Student: This site on a virulence factor from Pseudomonadota mixes greasy side chains with charges and exposed backbone. How can a helical minibinder cover the greasy parts without stranding polar groups away from water?

The target is: MDRTLIVFDMDTHCLEQRYHNSSWRNAYADIQRVLKQYGFTNIQGTVYLSEIGIKQAHGTLALQDVAARFEWFASCASNIQFYELKDDFNAQFIVEGVQRARQRFNQAIEDLRIELLDAGLPETKVEEIISKRKFSLQYAQENKMLPE

The starting binder is: SSEEAELIEELLEIGVFFLDAGMEGLTLEEYKEMYEIAEPLKKLAEELKAKYERKVEESGDPEVLDLFVALIVAEHNFNIFLNIARNEIRKHQ

Co-folded model of the target and the binder:
């Protein structure tokens, strides 16, 4: 049995203008909640993968429901694409890739914590630094997590 | 090839980093810096996606399909990040 993949673009400037409050990033959670009811799971961003046996028609119904619930969807979403994936598609490969990416980020944060503690900073100061959540692009590069 | 498959996996993982960071919120300078890095990576993912779309049409190899889907995800992660970053940069001009 095949799976359906839903992919679409989202204009964040449009969301900022049309979402009902300033927390426009919640739009992604709103969409995910509806699509989950139709058997679609968010892989990352605006890419959704169905359970086995769910067809493009179900994806169309799901997006119609999203559009009916959220007036901003039709205005801000575009380039909606559906892909029919063969039953031998290994969804686990993609899920594990996303998990590995997040695990590497968490490890980079832990390594930073250890480095700061080794440098003699008090634990409270270290936790203050860590709590500010920073992208660690340099650390990712030094650990060969990025292409050359 | 094995080297190309590794590159595609790296693009997937980098795309996850960029999108997650962009959604959490960055400083203006961080958005600017990462924008310049993300543009060529998105272009590379886009080019590889087109290549693998043709390969999937020609082959029943499940590894080719896996890599094609990874490229779909990677390209879109970069697209969303670039849109967020562009919007944030525009707000401060």
């Amino acid at each position: 049995m095949d799976r359906t993949l839903i992919v679409f673009d989202m204009d964040t400037h449009c969301l900022e203008q049309r979402y009902h409050n300033s927390s426009w990033r919640n739009a992604y959670a709103d969409i995910q909640r509806v699509l989950k009811q139709y058997g679609f799971t968010n892989i990352q961003g605006t890419v959704y993968l169905s359970e086995i046996g769910i067809k493009q028609a179900h994806g169309t119904l799901a997006l119609q429901d999203v559009a009916a619930r959220f007036e901003w969807f039709a205005s801000c979403a575009s380039n909606i694409q559906f892909y029919e994936l063969k039953d031998d598609f290994n969804a686990q490969f993609i899920v594990e890739g996303v998990q590995r990416a997040r695990q590497r980020f968490n490890q980079a944060i832990e390594d930073l914590r250890i480095e700061l503690l080794d440098a003699g900073l008090p634990e409270t100061k270290v936790e203050e630094i860590i709590s500010k959540r920073k992208f660690s692009l340099q650390y990712a590069q030094e650990n060969k997590m990025l292409p050359e | 090839s094995s080297e190309e498959a590794e590159l595609i996996e790296e693009l997937l993982e980098i795309g996850v980093f960029f999108l997650d960071a962009g959604m959490e919120g960055l400083t203006l300078e961080e958005y600017k810096e990462m924008y310049e890095i993300a543009e060529p990576l998105k272009k590379l993912a886009e080019e590889l996606k087109a290549k693998y779309e043709r390969k999937v049409e020609e082959s029943g190899d499940p590894e080719v399909l896996d890599l094609f889907v990874a490229l779909i995800v990677a390209e879109h992660n970069f697209n969303i990040f670039l849109n967020i970053a562009r919007n944030e940069i525009r707000k401060h001009q």

Tutor: We can compare single mutations with the reference, the leading design so far. Every structure and binding outcome here is computed, not measured.

Student: The first round is N77S, in the binder's third helix. Asn77 rests against the target's Gln44. What happens?

Tutor: The variant is predicted to bind more tightly and becomes the reference. Ser77 only grazes Gln44, while the binder's Val73 now meets it. A smaller side chain may let the helix settle closer.

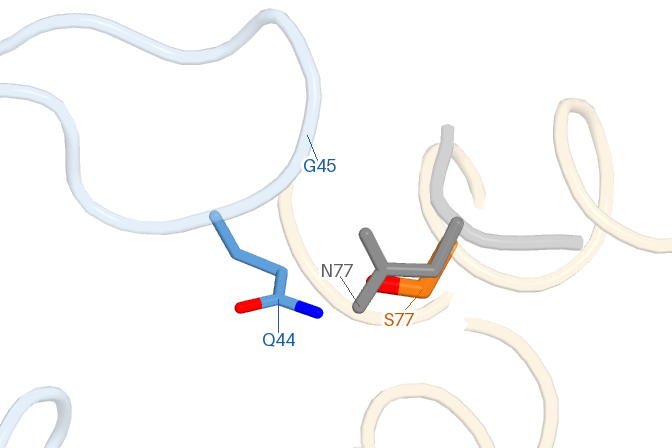
N77S beside target Gln44 and Gly45, with the old side chain gray, the new one orange and target residues blue. In every panel, a dashed line is a polar contact in that particular model; the text goes by what most predictions agree on, which may be fewer bonds.

Student: What about I80Q, one turn along? Ile80 lies against the target's Gly45.

Tutor: It outperforms the reference by a wide margin in silico, so it is carried forward. Gln80 lies against target Asp9 and hydrogen-bonds to the backbone of Met10. Its amide probably satisfies a polar loop that isoleucine cannot.

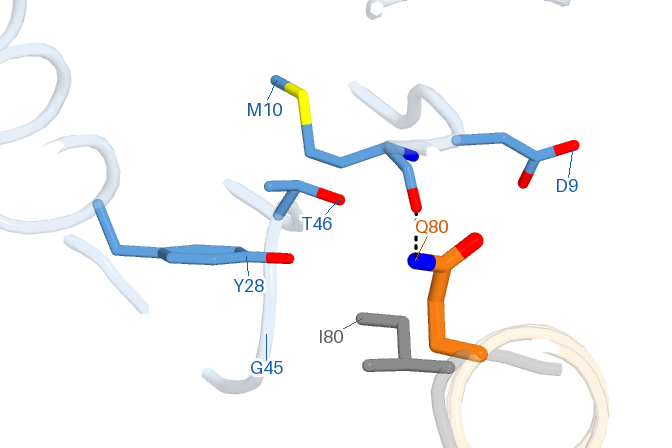
I80Q with target Asp9, Met10, Tyr28, Gly45 and Thr46.

Student: In the first helix, Ala21 now has no steady target contact. How does A21F fare?

Tutor: Predicted binding is about the same, so alanine stays. Phe21 reaches target Phe105 and Phe135, but the binder's Asp20 loses its hydrogen bond to target Gln44. Gain and loss may cancel.

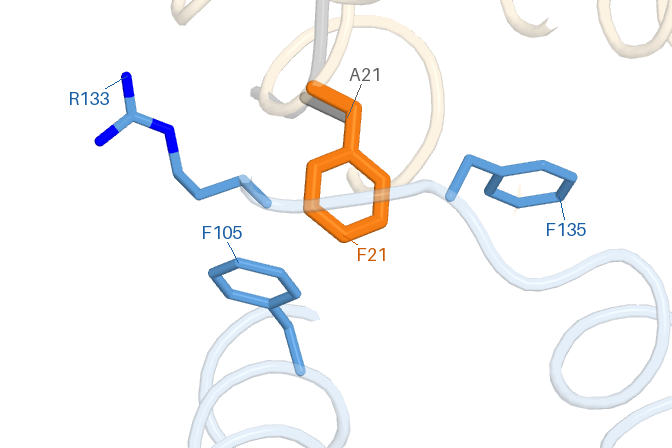
A21F with target Phe105, Arg133 and Phe135.

Student: And V16Y? Val16 nestles against target Gln44, Val98 and Ala101, and its backbone hydrogen-bonds to Gln44.

Tutor: That is expected to hurt badly, and valine is retained. The variant has no reliably predicted placement, so its contacts cannot be read. Tyrosine is plausibly too large for the space.

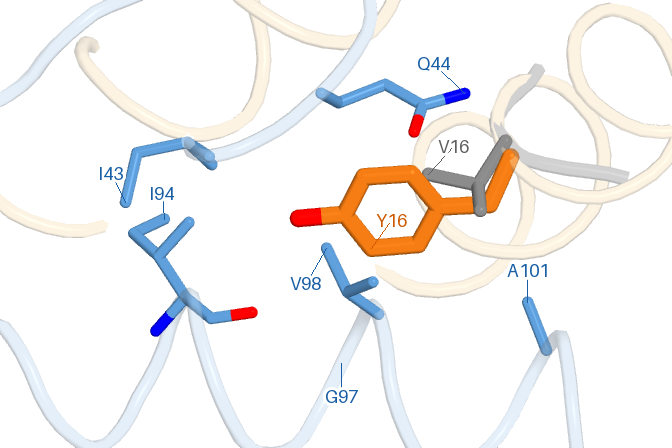
V16Y laid onto the earlier design's pose, with target Ile43, Gln44, Ile94, Gly97, Val98 and Ala101.

Student: Asp20 hydrogen-bonds to target Gln44 and forms a salt bridge with Arg102. What does D20E do?

Tutor: The variant is predicted to bind far more weakly and is dropped. Glu20 keeps the salt bridge, but neither it nor the backbone of binder Val16 bonds to Gln44. Charge alone seems insufficient; the extra methylene may disturb the fit.

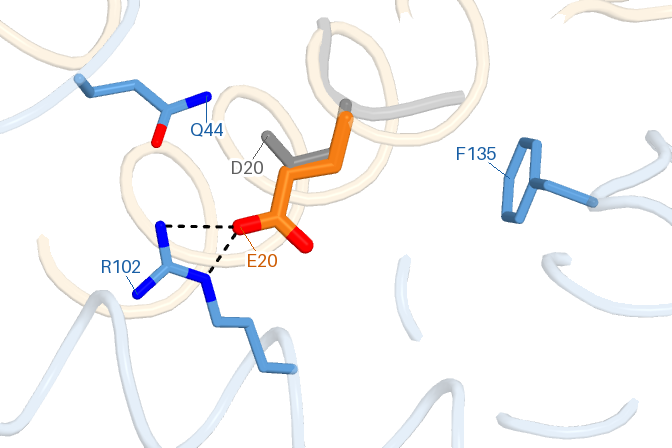
D20E with target Gln44, Arg102 and Phe135.

Student: Next is P62K, at the start of the third helix, where Pro62 touches target Asp88.

Tutor: It performs about equally in silico, and proline remains. Lys62 merely brushes target Asp88 and Asn90, forming no salt bridge. An opposite charge nearby does not guarantee a pairing.

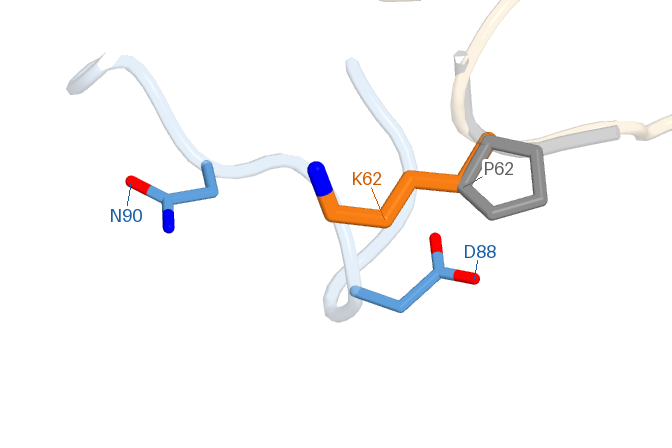
P62K with target Asp88 and Asn90.

Student: Leu65 leans on the target's Phe89. What comes of L65E?

Tutor: Little change is predicted, so the reference stands. Glu65 contacts target Leu85 and Lys86 and hydrogen-bonds to the Lys86 backbone, but sits near the like-charged Asp88. The new bond may offset the repulsion and lost hydrophobic contact.

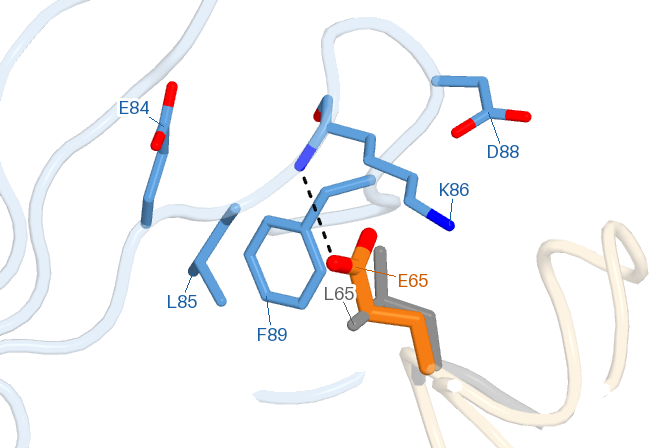
L65E with target Glu84, Leu85, Lys86, Asp88 and Phe89.

Student: How about M23L? Met23 touches target Tyr28, and its backbone hydrogen-bonds to Arg25.

Tutor: It is expected neither to help nor to hurt, and is not kept. Leu23 preserves both interactions, presumably because either side chain can cover the ring and the hydrogen bond needs only backbone.

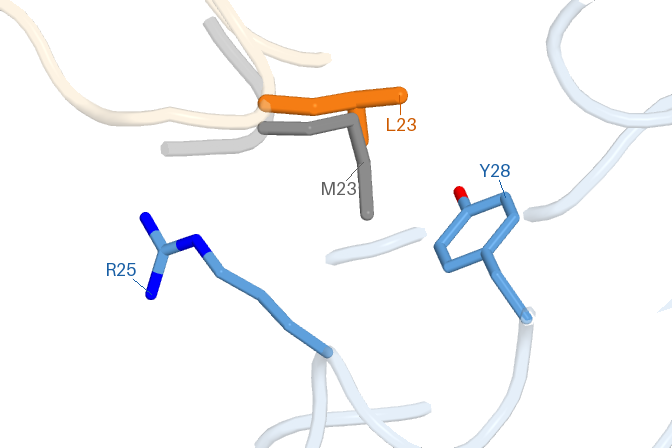
M23L with target Arg25 and Tyr28.

Student: Then D20G, at the aspartate that pairs with target Gln44 and Arg102?

Tutor: It underperforms severely in silico, so Asp20 stays. Gly20 hardly reaches Gln44 and has no salt bridge, and the binder's Leu12 and Glu13 lose contacts along the target's helix. Glycine may also loosen the binder's helix. Together with glutamate, this suggests that both length and charge matter.

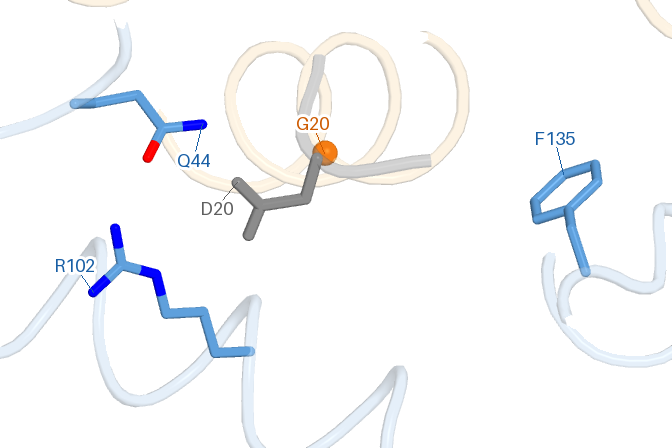
D20G with target Gln44, Arg102 and Phe135.

Student: His76, in the third helix, contacts target Val7, Thr46 and Val47, and hydrogen-bonds to Thr46, including its backbone. What does H76N bring?

Tutor: Tighter predicted binding, and it joins the reference. Asn76 gives up Val7, keeps the Thr46 bonds and Val47 contact, and bonds to the backbone of target Phe8. A compact amide probably bridges these two stretches of backbone better than a ring does.

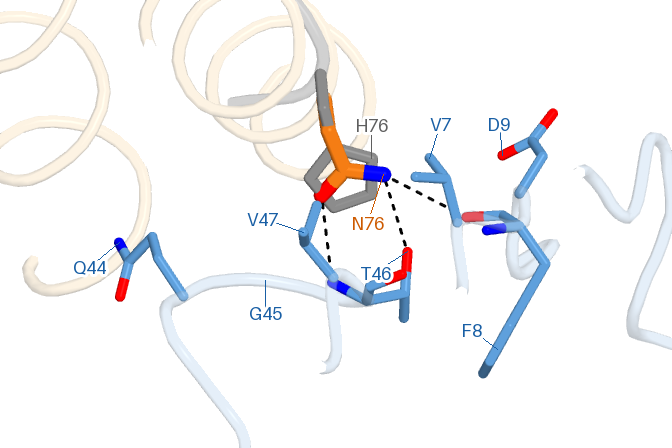
H76N with target Val7, Phe8, Asp9, Gln44, Gly45, Thr46 and Val47.

Student: Near the binder's C-terminus, Arg90 touches and hydrogen-bonds to target His13. What about R90Q?

Tutor: The two are roughly level in silico, and arginine stays. Gln90 makes no lasting contact with the target, which suggests that this peripheral hydrogen bond contributes little.

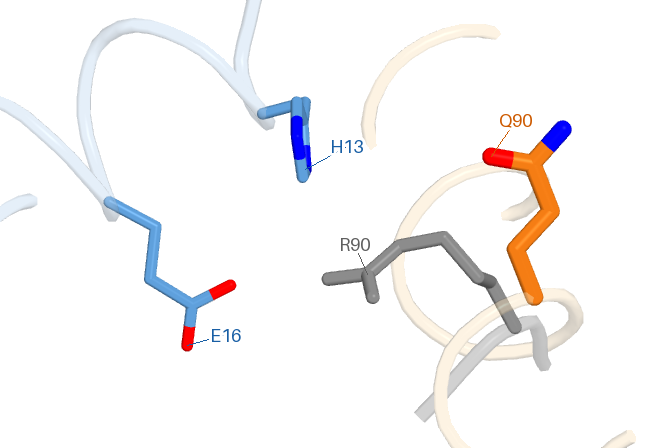
R90Q with target His13 and Glu16.

Student: Gln80 bonds to the target's Met10 backbone. How does Q80Y turn out?

Tutor: It is expected to hurt greatly and is set aside. Tyr80 hydrogen-bonds to target Tyr28 and lies against it, Gly45 and Thr46. But the Met10 bond disappears, as do the bonds from binder Asn83 to target Asp9 and Met10. Like isoleucine, tyrosine apparently leaves this loop poorly served.

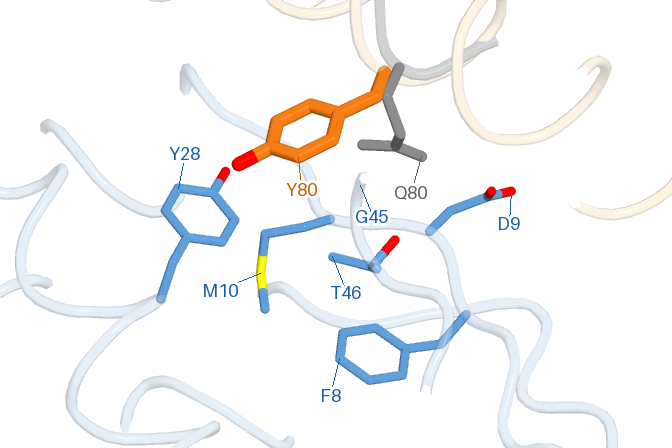
Q80Y with target Phe8, Asp9, Met10, Tyr28, Gly45 and Thr46.

Student: What if Leu65, beside target Phe89, takes the mutation L65M?

Tutor: Predicted binding hardly moves, so leucine remains. Met65 rests on target Leu85 instead. With glutamate also tolerated, this position looks undemanding.

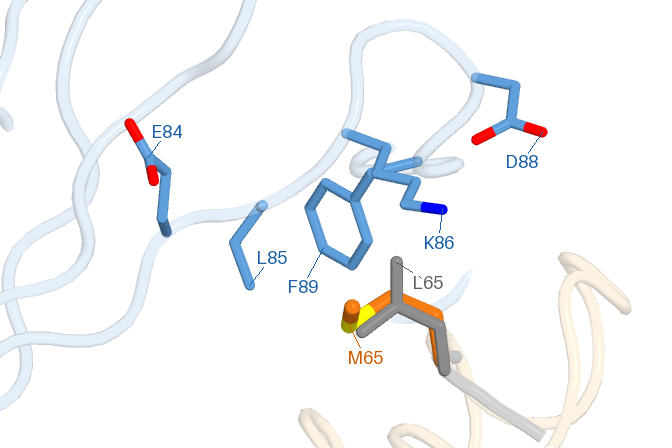
L65M with target Glu84, Leu85, Lys86, Asp88 and Phe89.

Student: And P62N, replacing the proline that touches target Asp88?

Tutor: It is a tie in silico, leaving the reference unchanged. Asn62 hydrogen-bonds to Asp88, and the backbone of binder Gly60 to target Lys86, while binder Asp66 loses its hold on target Asn90. The interface seems to trade one set of edge contacts for another.

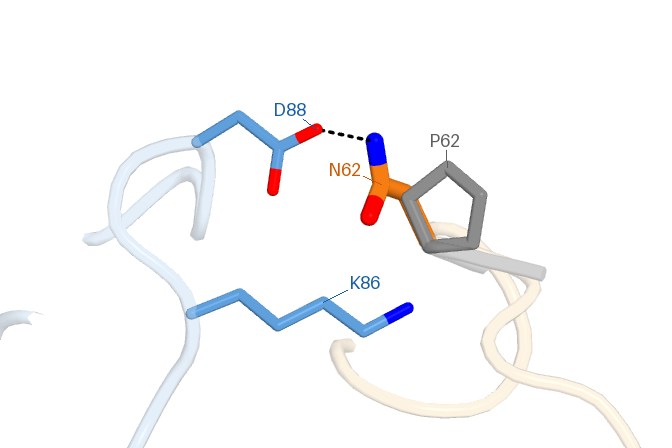
P62N with target Lys86 and Asp88.

Student: Val69 sits among target Leu85, Phe89 and Ile94. What does V69I do?

Tutor: No real difference is predicted, and valine is kept. Ile69 still touches Leu85 and Phe89 but exchanges Ile94 for Leu5. The patch seems to accept an extra carbon without rewarding it.

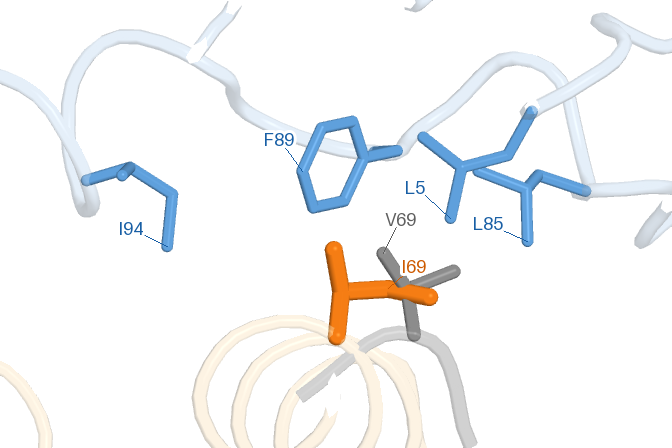
V69I with target Leu5, Leu85, Phe89 and Ile94.

Student: Which design comes out ahead overall?

Tutor: The one carrying N77S, I80Q and H76N. It is predicted to bind far more tightly than the starting binder, with a confidently modelled interface.

Its sequence is: SSEEAELIEELLEIGVFFLDAGMEGLTLEEYKEMYEIAEPLKKLAEELKAKYERKVEESGDPEVLDLFVALIVAENSFNQFLNIARNEIRKHQ

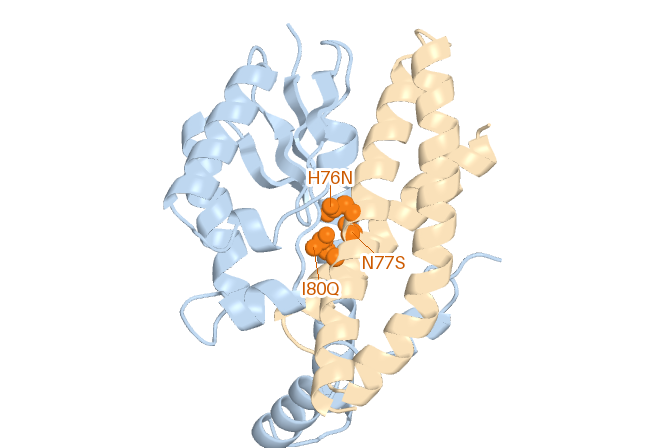
The final complex, with the target pale blue, the binder pale orange and side chains that differ from the start as orange spheres.

Student: So what does this target want from a binder?

Tutor: In the third helix, the predictions favor amides that reach exposed target backbone: Asn76 for Phe8 and Thr46, and Gln80 for Met10. Between them, they favor the small Ser77. In the first helix, they favor a compact hydrophobic residue at binder position 16, against target Val98 and Ala101, and a short acid at position 20, pairing with target Gln44 and Arg102.

Hydrophobic contacts surround these polar ones. Binder Val69 and Ile72 cover the patch formed by target Leu5, Val7, Tyr83, Leu85 and Phe89, while binder Phe17 meets target Phe105 and Phe135, though positions 17 and 72 are untested. Binder positions 21, 23, 62, 65, 69 and 90 tolerate the substitutions tried, with no clear gain.

The predictions argue against tyrosine at 16 or 80, isoleucine at 80, and lengthening or removing the side chain of Asp20. They favor matching each polar partner's position over simply adding contact.